# Side-chain changes in a minibinder against a Baekduia SCP2 domain

The site on the SCP2 sterol-binding domain-containing protein from Baekduia poses a mixed chemical problem. Its strands expose hydrophobic side chains among polar glutamines, while its glycine-rich loops offer largely backbone. A binder must cover the nonpolar surface without leaving buried polar groups unpaired. All structures and binding effects described here are computed predictions, however plausible, and none has been measured.

Target sequence: MQLDFDGVCRFLEEHLGHQVFAATQDGGAEGGNTCLSVQGTLARAEGDITLVDPRPGRIEAFTVAGASTLVLLEGDFSGAVLGAMGEGLPTMVQATFRDLLVVVGALPAPAP

Starting binder, 78 residues: SEEELIFKLASIIAALFYFIANPDMDEELVREFYEYIEEVIEEIRREPREQMSPKAKRLVEEFYRLRREFLRLHFGID

Structure prediction before any mutation:
């Protein structure tokens, strides 16, 4: 299923408090290497994010494990796909920001 | 299609890093993920090797490397 930038942000908002894993991968034609992998509880980032070099569009930020910050720049966004691996497995989003592929998997609900 | 395979490979590689980092994951979740890995293998086998892009080939190689680590960690297979 295709998502716009708001769709990606809504996916993350729906999984606040959930266990997630996130990776960044080279999205270019010759790419595919994983550059970063983090995991933990998803939350909204605290405070405002201001870039040294302003970019057009919104900035949205989320934390993983209370430490790693995913900074999503609408101005760099080019598309996203939502998919499930299968019943009981994480729901996956892949979002492209320039040549960076951000992959997020979320479990359906927090563990009791 | 190759685009669908690339999507599945990118997703499963991200998930493999997660499972490898967590030795005490729920056994049923690990088993379901193993079954999904087998589905991806069948999709790789259906894609003609000569028609795979360099990106797809690199992702397949990374997938098999991480699959080996996953099997060793969660199933004790060398």
């Amino acid at each position: 299923m295709q998502l716009d930038f708001d769709g990606v942000c809504r996916f993350l908002e729906e999984h606040l408090g959930h266990q997630v894993f996130a990776a960044t991968q080279d999205g270019g034609a010759e790419g595919g290497n994983t550059c970063l992998s983090v995991q933990g509880t998803l939350a909204r980032a605290e405070g405002d994010i201001t870039l040294v070099d302003p970019r057009p569009g919104r900035i949205e930020a989320f934390t993983v494990a209370g430490a790693s910050t995913l900074v999503l720049l609408e101005g760099d966004f080019s598309g996203a796909v939502l998919g499930a691996m299968g019943e009981g497995l994480p729901t996956m989003v892949q979002a492209t920001f320039r040549d960076l592929l951000v992959v997020v998997g979320a479990l359906p609900a927090p563990a009791p | 299609s190759e685009e669908e395979l690339i999507f599945k490979l990118a997703s499963i590689i991200a998930a493999l890093f997660y499972f490898i980092a967590n030795p005490d994951m729920d056994e049923e979740l690990v088993r379901e993920f193993y079954e999904y890995i087998e589905e991806v293998i069948e999709e790789i086998r259906r894609e003609p090797r000569e028609q795979m892009s360099p990106k797809a080939k690199r992702l397949v190689e990374e997938f098999y490397r991480l699959r080996r680590e996953f099997l060793r960690l969660h199933f004790g297979i060398d």

In the starting model, binder helix 1 lies against the target's strands, helix 2 meets target Met85 and Leu89, and helix 3 meets the target loop from Gly27 to Gly32. Each variant makes several changes to the current lead, initially this starting binder.

(1) Changing alanine 14 to histidine and tyrosine 18 to leucine makes the modelled interface deteriorate sharply. In the current lead, both helix 1 residues rest on target Phe21, with the alanine also against target Val103 and the tyrosine against Gln39. The variant cannot be placed reliably, perhaps because histidine crowds a space suited to a methyl group.

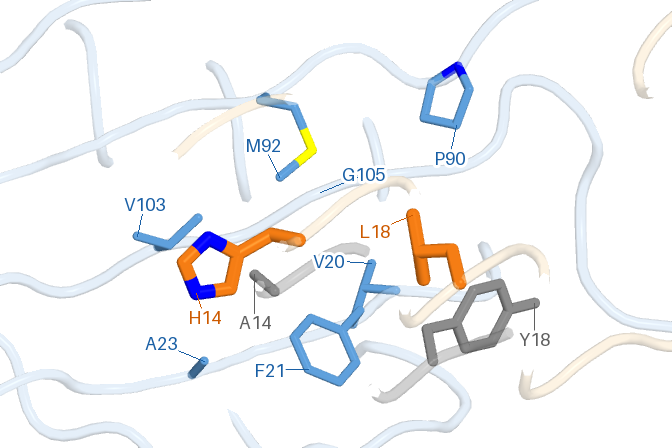
Alanine 14 to histidine and tyrosine 18 to leucine near target Phe21 and Val103, with old side chains gray, new ones orange and target residues blue. Here and below, any dashes link polar atoms that lie close in one sampled model; some don't hold up in repeat predictions, and the text doesn't count them.

(2) The variant with phenylalanine 7 to glutamine, leucine 29 to phenylalanine and phenylalanine 33 to leucine is far inferior by the score. Binder Phe7 normally covers target Val81, Gly83 and Gln94, binder Phe33 meets target Met85, and binder Leu29 only grazes the surface. No dependable complex emerges, possibly because glutamine covers the valine's nonpolar surface poorly.

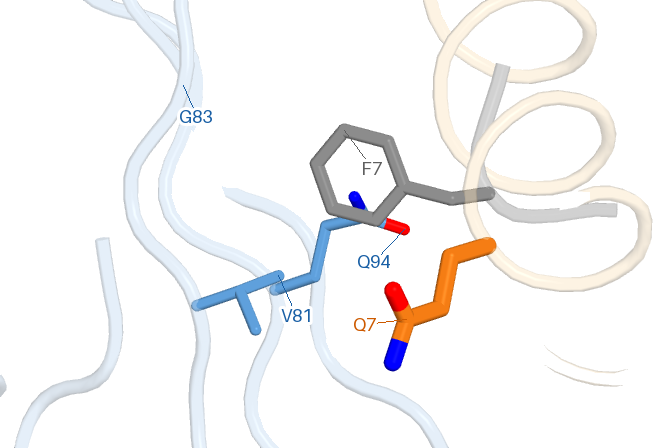
Phenylalanine 7 to glutamine beside target Val81, Gly83 and Gln94.

(3) With phenylalanine 7 to isoleucine, leucine 29 to methionine and lysine 55 to arginine, the modelled interface improves. Binder Ile7 gives up target Gly83 but keeps Val81 and Gln94, including the hydrogen bond from its own backbone to the latter. In helix 2, the flexible Met29 reaches target Leu107. In helix 3, Arg55 bonds to the backbone of target Gly27, where lysine bonded to both Gly27 and Gly28. The new nonpolar contact may help offset lost packing of binder Ala14 on target Phe21 and binder Tyr36 on target Leu89. All three changes are carried forward.

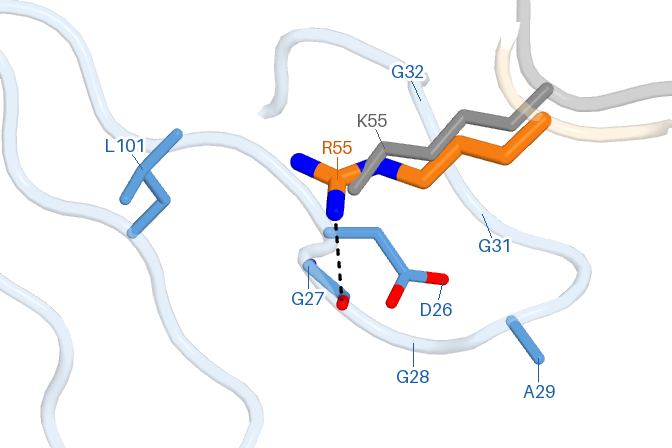
Lysine 55 to arginine beside target Asp26, Gly27, Gly28 and Ala29.

(4) Alanine 10 to isoleucine, alanine 21 to aspartate and asparagine 22 to alanine give a variant that is inferior by the score. Binder Ile10 gains packing against target Gln94 and Leu101 but loses the bond from its backbone to target Gln25. Binder Ala22 cannot keep asparagine's bond to target Gln39, binder Arg55 loses its bond to target Gly27, and binder position 21 stays peripheral. The lost hydrogen bonds plausibly outweigh the added packing.

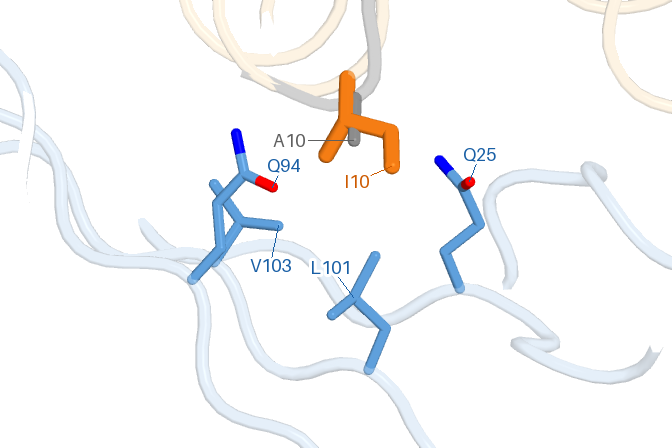
Alanine 10 to isoleucine among target Gln25, Gln94 and Leu101.

(5) After isoleucine 7 to tyrosine and tyrosine 36 to tryptophan, the modelled interface deteriorates greatly. Binder Tyr7 keeps isoleucine's contacts, and binder Trp36 adds target Leu89 to Met85. However, binder Ala15 and Phe33 both lose target Met85, and binder Met29 loses target Leu107. The larger rings may hold neighbouring residues away from the target.

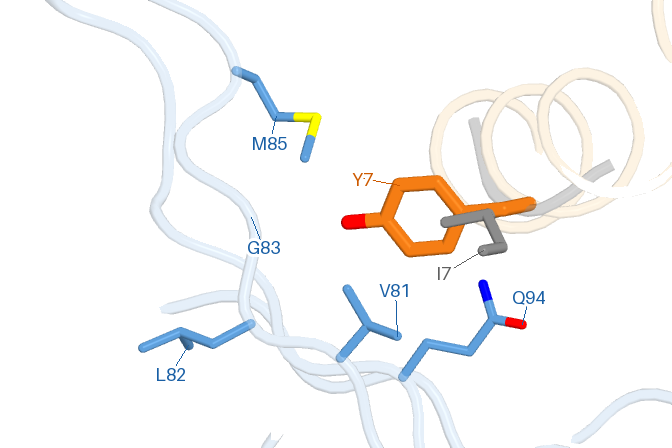
Isoleucine 7 to tyrosine near target Val81, Met85 and Gln94.

(6) A variant combining alanine 15 to tyrosine, phenylalanine 17 to lysine and glutamate 32 to asparagine is much inferior by the score. In the current lead, Ala15 fits against target Phe21 and Met85, Phe17 against target Thr34 and Ser37, and Glu32 against target Leu89. The variant's placement is uncertain, so crowding by tyrosine and burial of lysine's charge are only possible explanations.

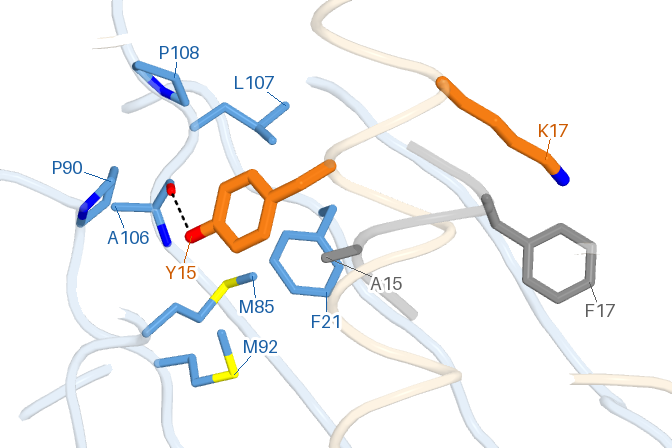
Alanine 15 to tyrosine and phenylalanine 17 to lysine, with target Phe21, Met85 and Leu107.

(7) With phenylalanine 19 to tyrosine, asparagine 22 to valine and arginine 58 to histidine, the modelled interface deteriorates severely. Binder Phe19 only brushes target Leu89, but binder Asn22 bonds to target Gln39 and binder Arg58 to the backbone of target Glu30 and Gly31. Valine's side chain cannot hydrogen bond and histidine lacks arginine's reach, which may explain why no reliable arrangement appears.

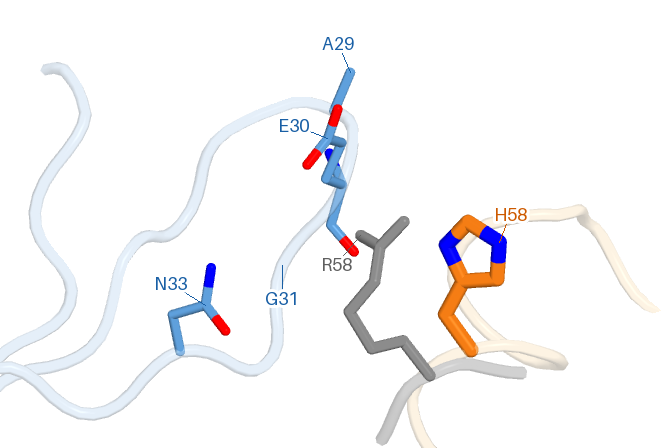
Arginine 58 to histidine beside target Glu30, Gly31 and Asn33.

(8) Alanine 10 to methionine, isoleucine 13 to tryptophan and leucine 59 to proline yield a variant far inferior by the score. In the current lead, the Ala10 backbone bonds to target Gln25, Ile13 skims target Gln25 and Thr34, and Leu59 rests on target Gly32. The new contacts are uncertain, but the larger side chains may crowd the strands, and proline may disrupt helix 3.

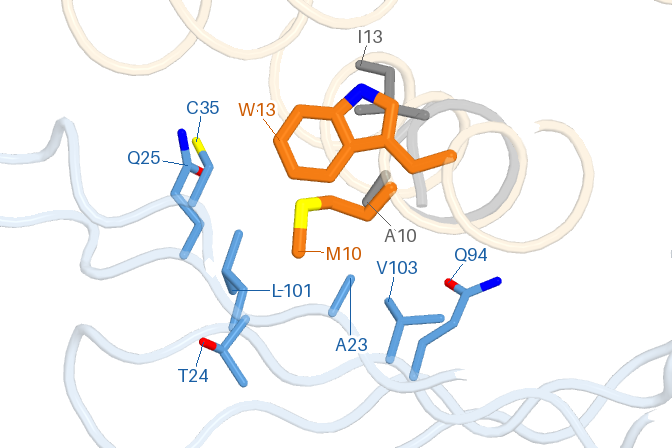
Alanine 10 to methionine and isoleucine 13 to tryptophan near target Ala23, Gln25 and Leu101.

(9) Changing alanine 10 to proline and serine 11 to methionine gives a variant that is superior by the score. Binder Pro10 reaches target Gln94 and Leu101, as isoleucine does in variant 4, yet preserves the backbone bond to target Gln25. Binder Met11 trades serine's bond to target Gln94 for packing that extends from target Met92 to Gly83, Gln94 and Val103. Binder Arg55 shifts its bonding from the backbone of target Gly27 to that of Asp26 and Gly31. Wider nonpolar coverage plausibly outweighs the losses, which include binder Ala15's contact with target Met85. Both changes enter the current lead.

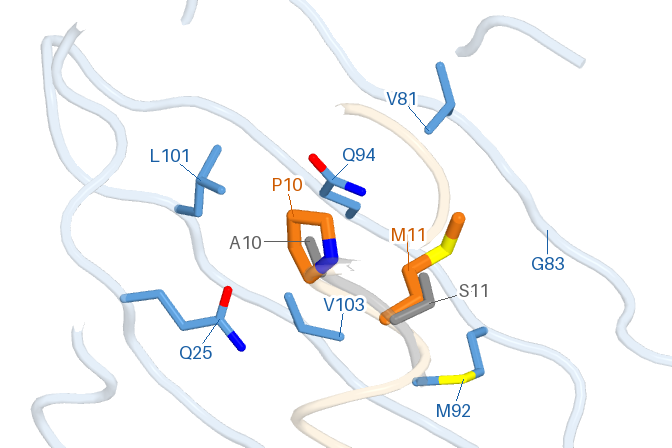
Serine 11 to methionine and alanine 10 to proline among target Gln25, Met92, Gln94 and Leu101.

(10) Following isoleucine 7 to glutamate, alanine 14 to threonine and alanine 15 to glycine, the modelled interface deteriorates steeply. Binder Thr14 adds packing on target Phe21 and Ala23 and a bond to Gln25. However, binder Glu7 loses target Val81, binder Gly15 loses target Phe21, and binder Phe17 loses target Ser37. A charge beside nonpolar surface and a helix-weakening glycine may cost more than the new contacts return.

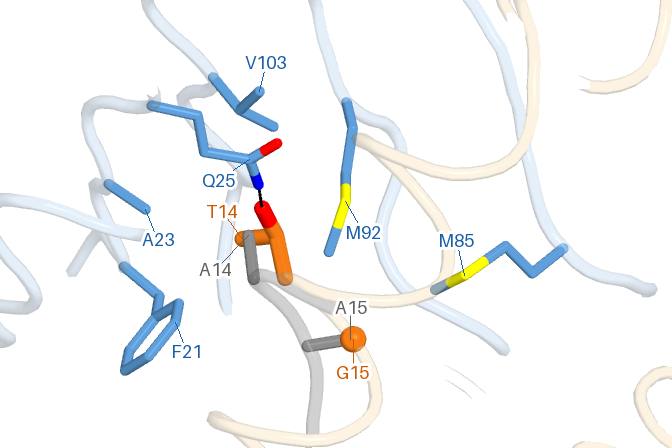
Alanine 14 to threonine and alanine 15 to glycine near target Phe21, Ala23, Gln25 and Met85.

(11) The variant carrying isoleucine 7 to asparagine, phenylalanine 33 to tyrosine and arginine 55 to leucine is greatly inferior by the score, and has no trustworthy placement. It adds polar groups where the current lead covers target Val81 and Met85. Leucine also cannot replace arginine's side-chain bonds to the backbone of target Asp26 and Gly31. Either mismatch could contribute.

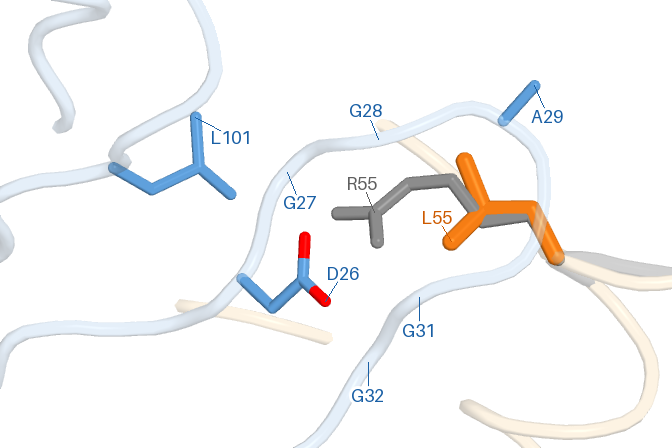
Arginine 55 to leucine, overlaid on the current lead's pose, beside target Asp26, Gly27 and Gly31.

(12) With proline 10 to valine, phenylalanine 17 to methionine and arginine 55 to leucine, the modelled interface deteriorates drastically, leaving the binder's position unresolved. The changes alter packing at target Gln94 and Leu101 and remove the ring over target Thr34 and Ser37. Sharing leucine 55 with the preceding variant suggests that arginine's loop bonds matter, although neither variant isolates them.

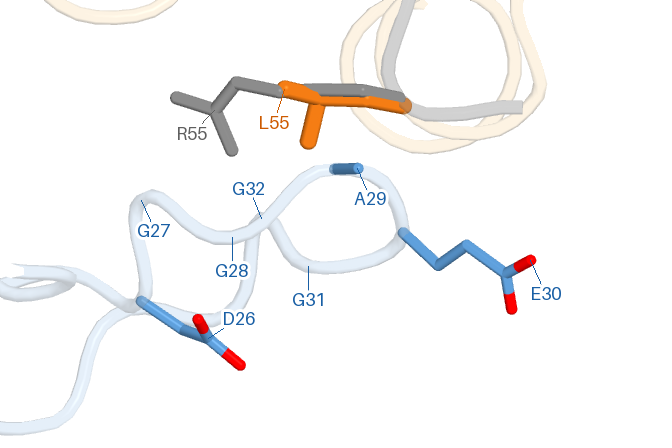
Arginine 55 to leucine, superimposed on the current lead's pose, along the target segment from Asp26 to Gly32.

(13) Methionine 11 to serine, phenylalanine 17 to tyrosine and tyrosine 18 to phenylalanine leave the modelled interface about level with the current lead. Binder Ser11 keeps packing only on target Met92 but regains its bond to target Gln94, which may compensate. Both rings retain their partners, suggesting that a hydroxyl matters little at either position. These changes are not kept.

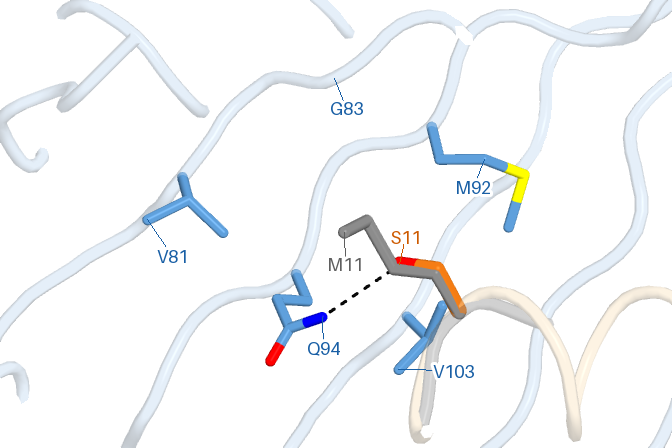
Methionine 11 to serine near target Gly83, Met92, Gln94 and Val103.

(14) Alanine 15 to glutamate, phenylalanine 33 to alanine and arginine 55 to phenylalanine make the binder far inferior by the score. No credible complex is predicted. Possible causes are a charge where alanine meets target Phe21, lost coverage of target Met85, and a ring unable to donate hydrogen bonds to the target's glycine-rich loop.

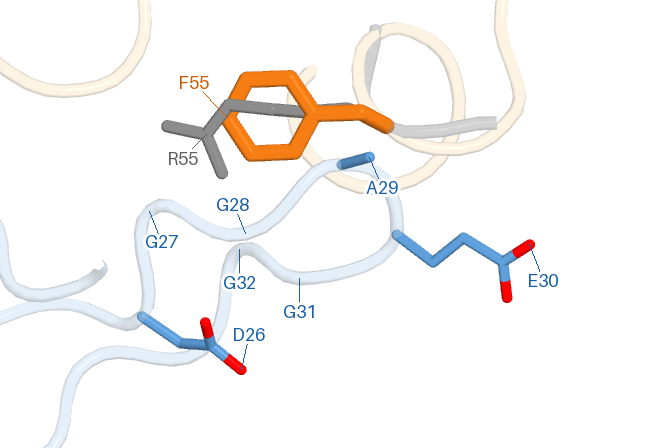
Arginine 55 to phenylalanine, overlaid on the current lead's pose, near target Asp26, Ala29 and Gly31.

(15) After methionine 29 to valine and arginine 65 to glutamate, the modelled interface deteriorates. Binder Met29 now rests on target Pro108, whereas the shorter valine merely grazes target Gly88 and Leu89. Binder position 65 has no persistent contact in either form, and binder Glu62 gains bonds to target Thr34. Lost reach may explain the decline, though the charge reversal in helix 3 cannot be excluded.

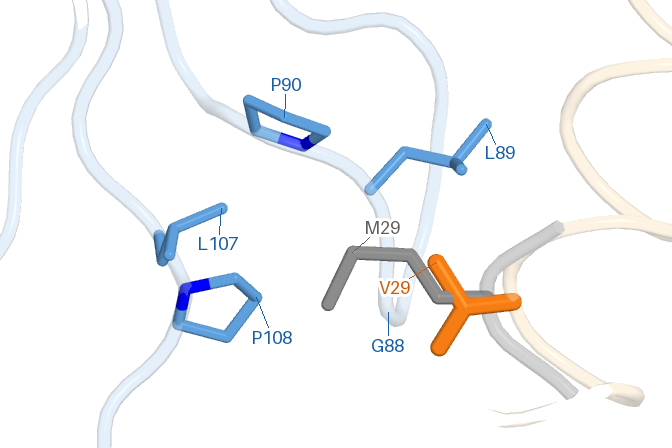
Methionine 29 to valine near target Gly88, Leu89, Leu107 and Pro108.

(16) The variant with phenylalanine 17 to histidine, tyrosine 18 to phenylalanine and glutamate 32 to leucine is superior by the score. Binder His17 keeps a ring against target Thr34 and Ser37 and adds a hydrogen bond to Thr34, suiting this polar patch. Binder Leu32 brings a nonpolar side chain to target Leu89 and also reaches Gly88. Binder Phe18 retains target Phe21, Gln39 and Leu107. Because it also occurs in the neutral variant 13, the other two changes are likelier sources of the gain. All three are retained.

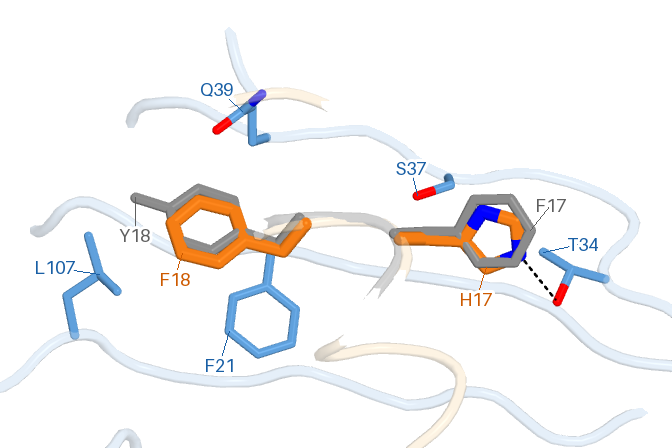
Tyrosine 18 to phenylalanine and phenylalanine 17 to histidine with target Phe21, Thr34, Ser37 and Gln39.

(17) Changing isoleucine 7 to methionine, methionine 11 to valine and alanine 14 to leucine makes the modelled interface deteriorate sharply. In the current lead, these helix 1 positions together cover target Val81, Gly83, Met92, Gln94 and Val103. The variant cannot be positioned with confidence, perhaps because leucine overfills the space at target Val103 or branched valine fits the helix poorly.

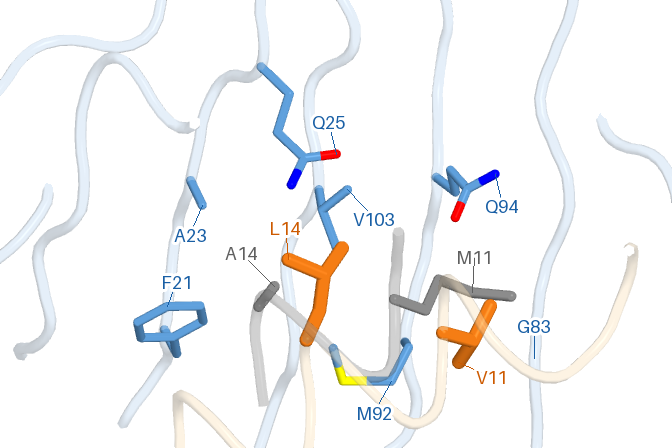
Alanine 14 to leucine and methionine 11 to valine near target Phe21, Met92, Gln94 and Val103.

Variant 16 is the best design overall, accumulating the changes from variants 3, 9 and 16. It is far superior to the starting binder by the score, and its interface is predicted with confidence.

Final binder: SEEELIIKLPMIIAALHFFIANPDMDEEMVRLFYEYIEEVIEEIRREPREQMSPRAKRLVEEFYRLRREFLRLHFGID

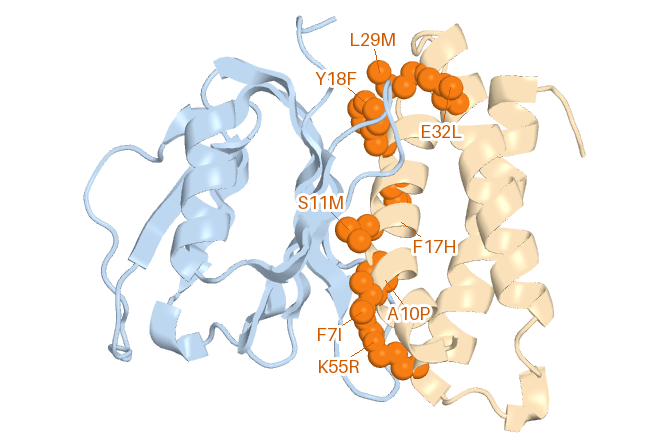
The final complex, with the target pale blue, the binder pale orange and side chains that differ from the start as orange spheres.

The predictions favor a closely fitted, mostly nonpolar helix 1 against the target's strands. Binder Ile7 covers target Val81, binder Pro10 meets target Leu101 while its backbone bonds to Gln25, and binder Met11 spans target Met92 and Gln94, although serine appears tolerable there. Small alanines suit binder positions 14 and 15, and an aromatic ring at 18 suits target Phe21. On helix 2, the favored Met29, Leu32, Phe33 and Tyr36 supply nonpolar surface to target Pro108, Leu89 and Met85.

Polar groups are favored where they find partners: binder His17 with target Thr34, binder Asn22 with target Gln39, and the long binder Arg55 and Arg58 with the target's glycine-rich loop. The predictions disfavor polar or charged side chains at binder position 7, bulk at 14 or 15, a short side chain at 29, and loss of side-chain hydrogen bonding at 22 or 55. Every variant combines changes, so these preferences remain inferences.